A tyrosine on a β-strand marked the site on transcription elongation factor GreA that a nanobody (VHH) approached, mainly through CDR3. All structures and changes in binding described here were computed, not measured. Numbering runs sequentially along each chain and follows no antibody scheme.

Target: MTQKLTQEGYDKLAEELEYLKTEGRKEAAENIKEARSHGDLSENSEYDEAMNDQGRLEARIAEIENILKNSEIISEGEVGIHIGSVVVLLDVDEDEEEEYVILGENESAPDRSYISAESPVGKQLIGKGVGDEVSVEAPGGLVNFKVTKIVK

Starting binder: QVKLEESGGGSVQTGGSLRLTCAASGRTFEIGAMGWFRQAPGKEREFVSGIRLSDGSTGYADSVKGRFTISRDNAKNTVDLQMNSLKPEDTAIYYCAAWGPDIFSTRASLVYYWGQGTQVTVSS

Modelled complex:
């Protein structure tokens, strides 16, 4: 019923909606008008396709209008950790925090600390939220991390 | 197992330059990044700089940014730290560090391998 969107997700849908209601409808109307101007079996088939396209357009408009009407804006942190996230992890045993970028395979690292999403700890973090804990094996034994913040 | 050997330490006057080199040997396919920490007398080891071996991306502690440059030579399995505009505060034992392929962190506890260290002394 209520759909949760980030502000960016909401804005993208609103932009699509505006385009469909203006340029999309104009295009659909022009295509139907052109198809109607033909006077043979080919025109009949072209007209049917143009009408079907208009129907799909109006269905998409209604869908987006319903999503936006029933949406709730949530912060980036509420989406959960994903590839590209920036998270703050607390080393519970040493009481130390550090910010990490969660990187996908073959992505360039920024000039700061990172965790590969494909690593055992990275896989544990995907979908986690603030307050969740994960453990990673390090040379000195297990390190217990707690997610204290999702920056983006 | 990976072994790390530092070279290039020594004494220099304020404003001078030094270049440290770390050579990795052994199972070097086990490492994803290399870099440097330093430890002044009576202080904890602190991160200085690191470089990701796959793409050459770099990181620097704020205290050395703009003065130190880290670079790599994957064919030789070496990493160099060019230290310019040295200050007495840079005096420390410099340790080469290597991380595994999955995590890079400025915390010493997540470093996989350490060198023995090389002394850098900057006189007034």
């Amino acid at each position: 019923m209520t759909q949760k969107l980030t502000q960016e997700g909401y804005d993208k849908l609103a932009e699509e909606l505006e385009y469909l209601k203006t340029e999309g409808r104009k295009e659909a109307a022009e295509n139907i008008k052109e198809a109607r101007s033909h006077g043979d079996l080919s025109e009949n088939s072209e007209y049917d396709e143009a009408m079907n396209d208009q129907g799909r357009l109006e269905a998409r408009i209604a869908e987006i209008e319903n999503i936006l009407k029933n949406s709730e804006i949530i912060s980036e942190g509420e989406v959960g950790i994903h590839i590209g996230s920036v998270v703050v992890l607390l080393d519970v045993d040493e009481d130390e925090e550090e910010e990490y970028v969660i990187l996908g395979e073959n992505e360039s690292a920024p000039d700061r600390s990172y965790i590969s999403a494909e690593s055992p700890v990275g896989k544990q973090l995907i979908g986690k939220g603030v307050g969740d804990e994960v453990s990673v094996e390090a040379p000195g034994g297990l390190v217990n991390f707690k997610v204290t913040k999702i920056v983006k | 197992q990976v072994k790390l050997e530092e070279s290039g330490g020594g004494s220099v006057q304020t404003g001078g330059s030094l270049r440290l080199t770390c050579a990795a040997s052994g199972r070097t396919f086990e490492i994803g990044a290399m870099g440097w920490f330093r430890q002044a007398p009576g202080k904890e080891r602190e991160f200085v700089s690191g470089i990701r071996l796959s793409d050459g991306s770099t990181g620097y502690a704020d205290s050395v940014k703009g003065r130190f440059t880290i670079s790599r030579d994957n064919a030789k399995n070496t990493v160099d730290l060019q230290m310019n505009s040295l200050k007495p505060e840079d005096t420390a034992i410099y340790y080469c560090a290597a991380w595994g392929p999955d995590i890079f962190s400025t915390r010493a506890s997540l470093v996989y391998y350490w060198g023995q260290g090389t002394q850098v002394t900057v006189s007034s």

The first variant carried F104L+R107L+S109E in CDR3. Binder F104 had lain against target R112, S113 and Y114, R107 had formed salt bridges with target D91 and E94, and S109 had grazed those acids. In summary, this was a predicted setback, and the starting design remained the running best. No reliable pose emerged, but trading positive for negative charge beside an acidic patch was plausibly unfavorable.

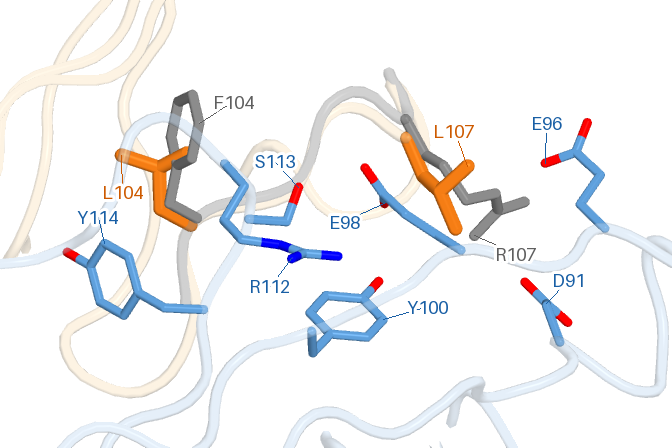
R107L and F104L (old side chains gray, new orange) near target D91, E96 and Y114 (blue). Only one of the repeated predictions is pictured each time, with dashes for its possible hydrogen bonds; a bond that most other predictions lack is treated as absent in the text.

In F104L+T106K+Y112H, the same leucine accompanied replacements for binder T106, which hydrogen-bonded to target E98, and Y112, which rested on target P139. The predicted interface was about as good as that of the running best, which was retained. L104 kept backbone pairing with target Y114. K106 lost the side-chain bond to E98 but reached target D111 and S113, while CDR2 loosened from target A109. Gains and losses may have cancelled.

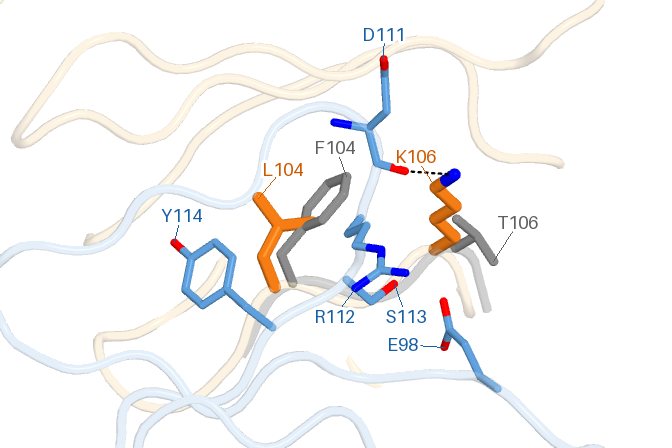
F104L and T106K with target E98, D111, S113 and Y114.

G32L+F104H altered a CDR1 glycine that skimmed target Y114 and the phenylalanine packed against it. The modelled interaction was far weaker than that of the running best, and the binder could not be placed confidently. Crowding at position 32 or a more polar ring at 104 could have disturbed the fit.

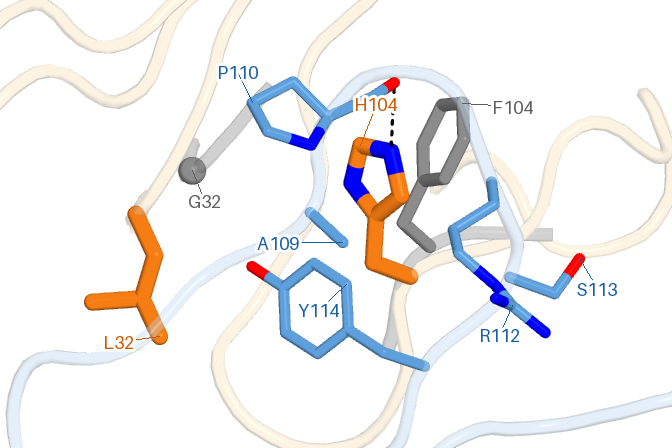
F104H and G32L with target R112, S113 and Y114.

D102L+S105G replaced an aspartate that paired backbones with target S116 and a serine that hydrogen-bonded to target E98 and Y100. For this binder, the pair greatly helped predicted binding, and the variant became the running best. L102 kept the pairing and packed against target S116 and S119. G105 made little contact, but binder L110 now met Y100 and R107 reached E98. Removing a negative charge near an acidic surface may have helped, as may glycine's flexibility.

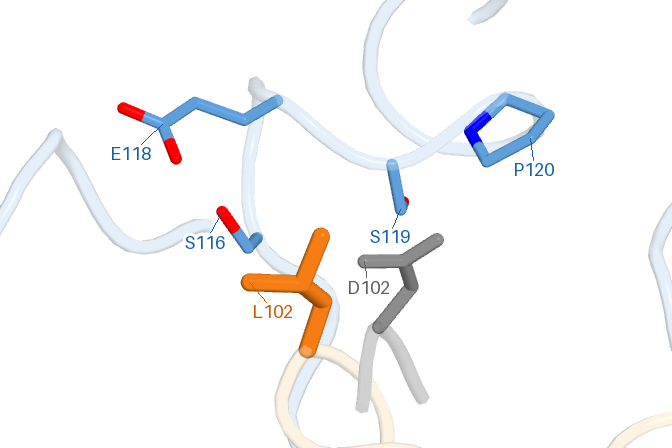
D102L with target S116, E118 and S119.

L102Q+L110F changed that new leucine and another lying on target Y100 and F145. The takeaway was that predicted binding held steady, and neither substitution was kept. Q102 reproduced the leucine's contacts, and F110 added target A138, suggesting that position 102 did not strictly require a hydrophobic side chain.

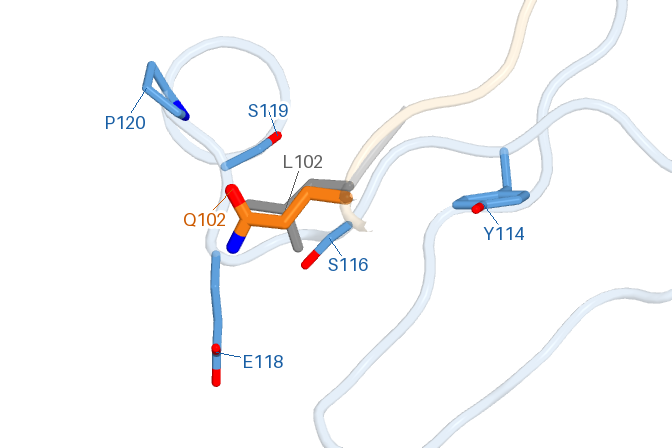
L102Q with target S116, E118 and S119.

R52N+S109R+L110F combined the same phenylalanine with changes to CDR2 R52, bonded to the backbone of target A109, and S109, loosely touching target D91 and G140. Predicted binding was lower, so the running best stood. R109 formed salt bridges with target D91, D93 and E94, but N52 lost A109 and binder R107 no longer packed against D91. Those losses may have outweighed the new charge pairs.

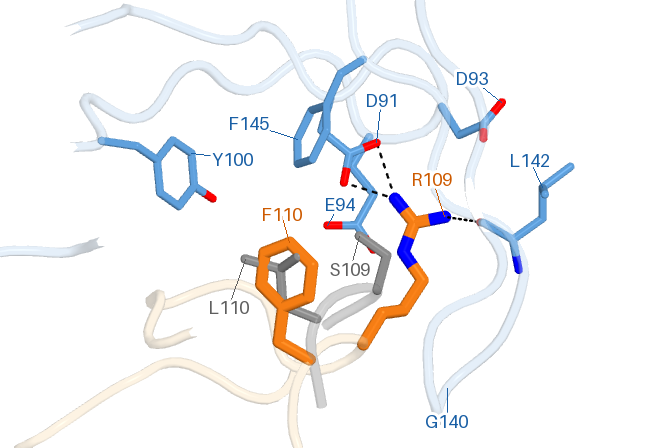
S109R and L110F with target D91, D93, E94, Y100 and F145.

T106I+S109T+V111L+Y112F changed the threonine bonded to target E98, two residues bordering target G140, and the tyrosine on target P139. Overall, this was a large predicted setback, with no dependable pose. Isoleucine lacks threonine's hydroxyl for bonding to E98, a possible cause that could not be separated from the other substitutions.

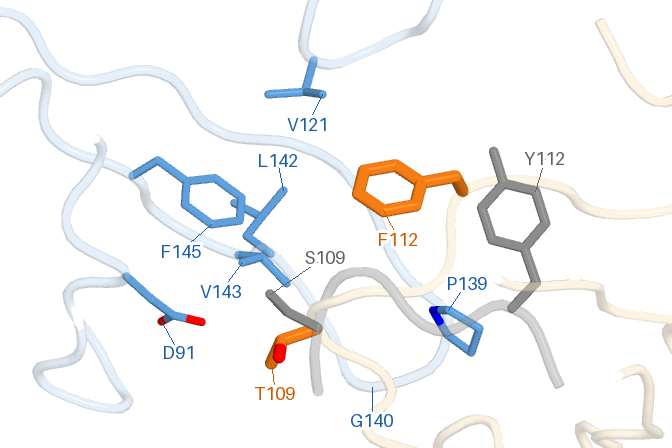
S109T and Y112F with target D91, P139 and G140.

In D55S+I103M+L110F, binder D55 had no stable contact, I103 touched target I115, S119 and V121, and L110 touched target Y100 and F145. The predicted interface was better than that of the running best, and all three substitutions were carried forward. M103 extended to target P139, F110 added I115, and binder R52 and S57 engaged target D111. Fuller hydrophobic packing or reduced charge repulsion could explain the gain.

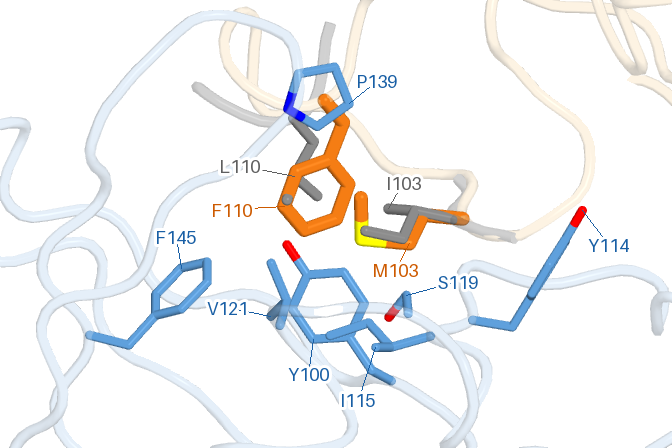
I103M and L110F with target Y100, I115, V121, P139 and F145.

R52E+S57R+P101V+L102Q followed. Binder R52 and S57 had both held target D111, while the backbones of P101 and L102 had bonded to target Y114 and S116, respectively. The computed interaction was weaker than that of the running best. R57 reached target P110 and Q102 preserved its contacts, but V101 lost its hydrogen bond, and E52 lost the salt bridge and bonds to the target backbone. Charge reversal near D111 probably contributed.

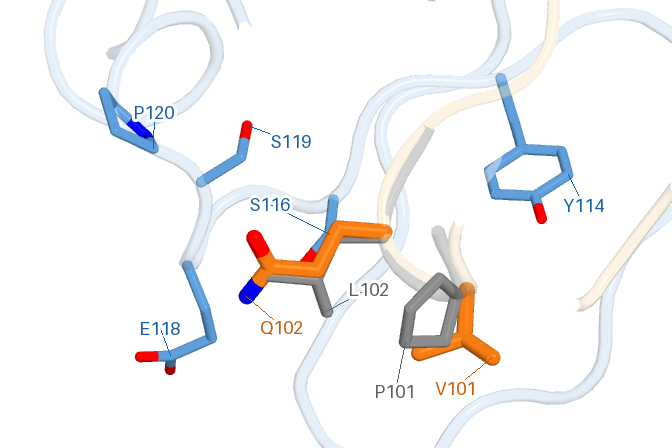
L102Q and P101V with target Y114, S116 and S119.

F110Y+Y112N altered the ring seated on target Y100, I115 and F145 and the ring on target P139. The pair severely hindered predicted binding and left the pose uncertain. A hydroxyl may have suited the hydrophobic patch poorly, or asparagine may have been too short to cover the proline.

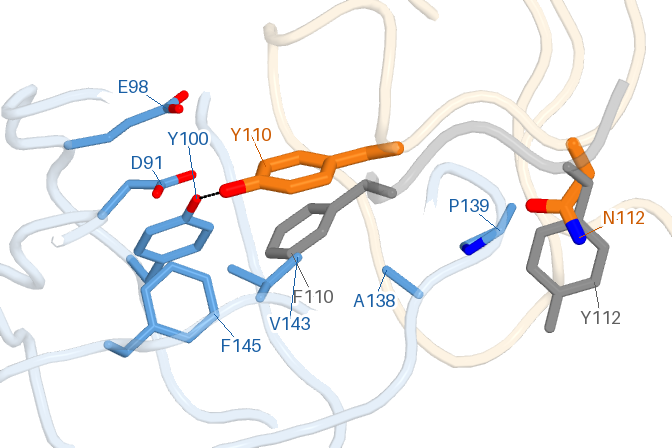
F110Y and Y112N with target Y100, P139 and F145.

R52Y+R107H replaced two arginines, the first paired with target D111 and the second with target D91, E94, E96 and E98. Here predicted binding deteriorated sharply. No trustworthy pose was obtained, but histidine, shorter and mostly uncharged, seemed unlikely to satisfy that acidic cluster.

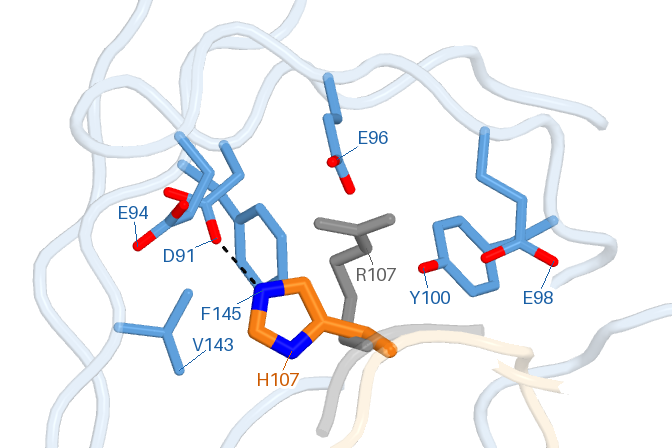
R107H with target D91, E94, E96 and E98.

A33Y+R52N+S109R+Y112K spanned all three CDRs. Binder A33 had no persistent contact, R52 held the target P110–R112 loop, S109 paired backbones with target G140, and Y112 covered target P139. Predicted binding was higher, making this the running best. Y33 took over the backbone bonds to target P110 and R112 and lay against Y114, while binder N52 and S55 bonded to target D111. R109 spread over target G140–V143, and K112 kept P139. R52N and S109R had earlier appeared in a weaker variant, so their effect may have depended on context, such as Y33 filling the role of R52.

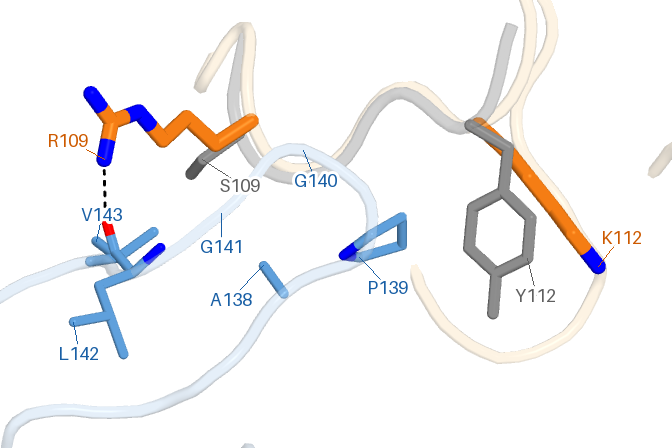
S109R and Y112K with target P139, G140, L142 and V143.

Y33F+N52T+K112I changed two residues hydrogen-bonded to the target A109–R112 loop, along with the lysine on target P139. In sum, it was a large predicted setback. F33 still touched target Y114 and I112 still touched P139, but binder positions 33, 52 and 55 lost their hydrogen bonds, and M103 left target V121 and P139. Packing alone apparently could not replace the polar network.

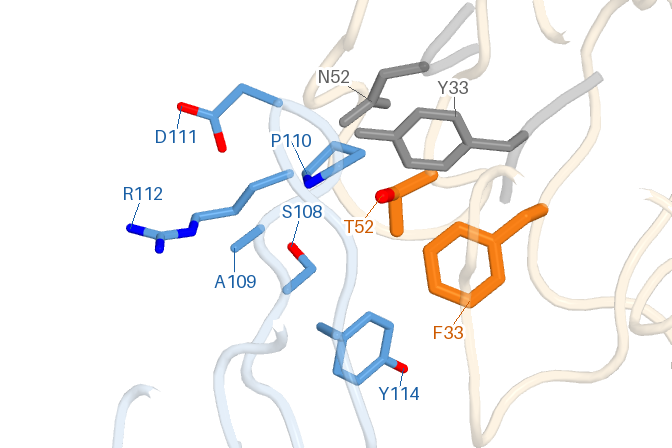
Y33F and N52T with target A109, P110, D111, R112 and Y114.

S55Y+P101V+T106V+F110P replaced the binder's hydrogen-bond partners for target D111, Y114 and E98, plus the ring on target Y100, I115, A138 and F145. The predicted interface was far worse than that of the running best. Without a credible pose the cause was unclear, though the missing ring and threonine hydroxyl were both candidates.

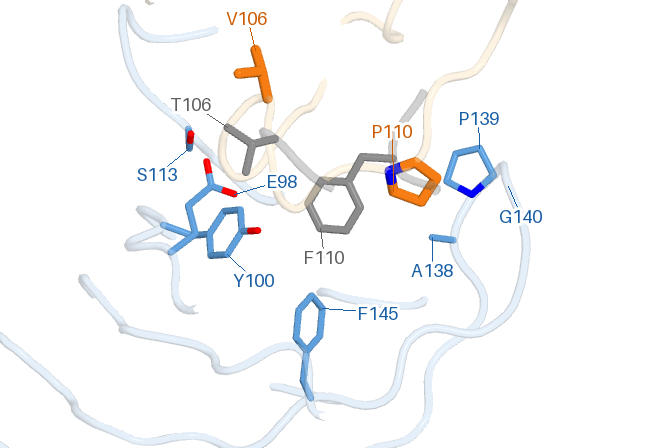
F110P and T106V, overlaid on the earlier design's pose, with target E98, Y100 and F145.

G100A+F110G changed that same ring and a binder glycine in slight contact with target Y114. The modelled interaction was far weaker than that of the running best, and no pose was well defined. Glycine at 110 presumably left the hydrophobic patch uncovered, although alanine at 100 might also have strained CDR3.

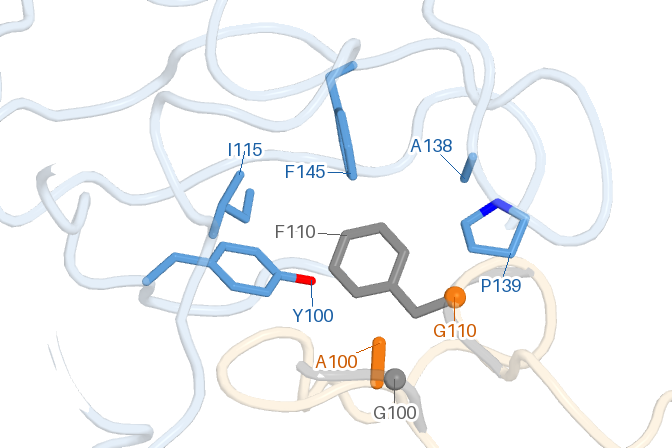
F110G and G100A, overlaid on the earlier design's pose, with target Y100, I115, A138 and F145.

The best design overall carried A33Y+R52N+D55S+D102L+I103M+S105G+S109R+L110F+Y112K. Its interface was confidently modelled, and its predicted binding was far better than that of the starting design.

Final binder: QVKLEESGGGSVQTGGSLRLTCAASGRTFEIGYMGWFRQAPGKEREFVSGINLSSGSTGYADSVKGRFTISRDNAKNTVDLQMNSLKPEDTAIYYCAAWGPLMFGTRARFVKYWGQGTQVTVSS

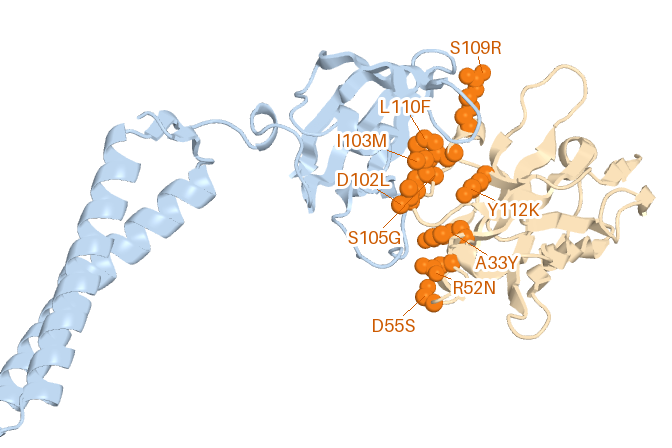
The final complex, with the target pale blue, the binder pale orange and substituted side chains as orange spheres.

The predictions favored a CDR3 that paired its backbone with target S116 and Y114 through positions 102 and 104, with an uncharged residue at 102. They favored arginine at 107 for the target's D91, E94, E96 and E98 cluster, threonine at 106 for E98, and methionine at 103 with phenylalanine at 110 for the hydrophobic surface around target Y100, V121 and F145. Long side chains at binder 109 and 112 suited the target P139–V143 segment, while tyrosine at 33, asparagine at 52 and serine at 55 supplied hydrogen bonds to the loop around target D111. The predictions disfavored adding acids near the target's acids, removing the charge at 107 or the ring at 110, and giving up hydrogen bonds at 33, 52 or 106 without replacement. Because every variant combined substitutions, each preference remained an inference.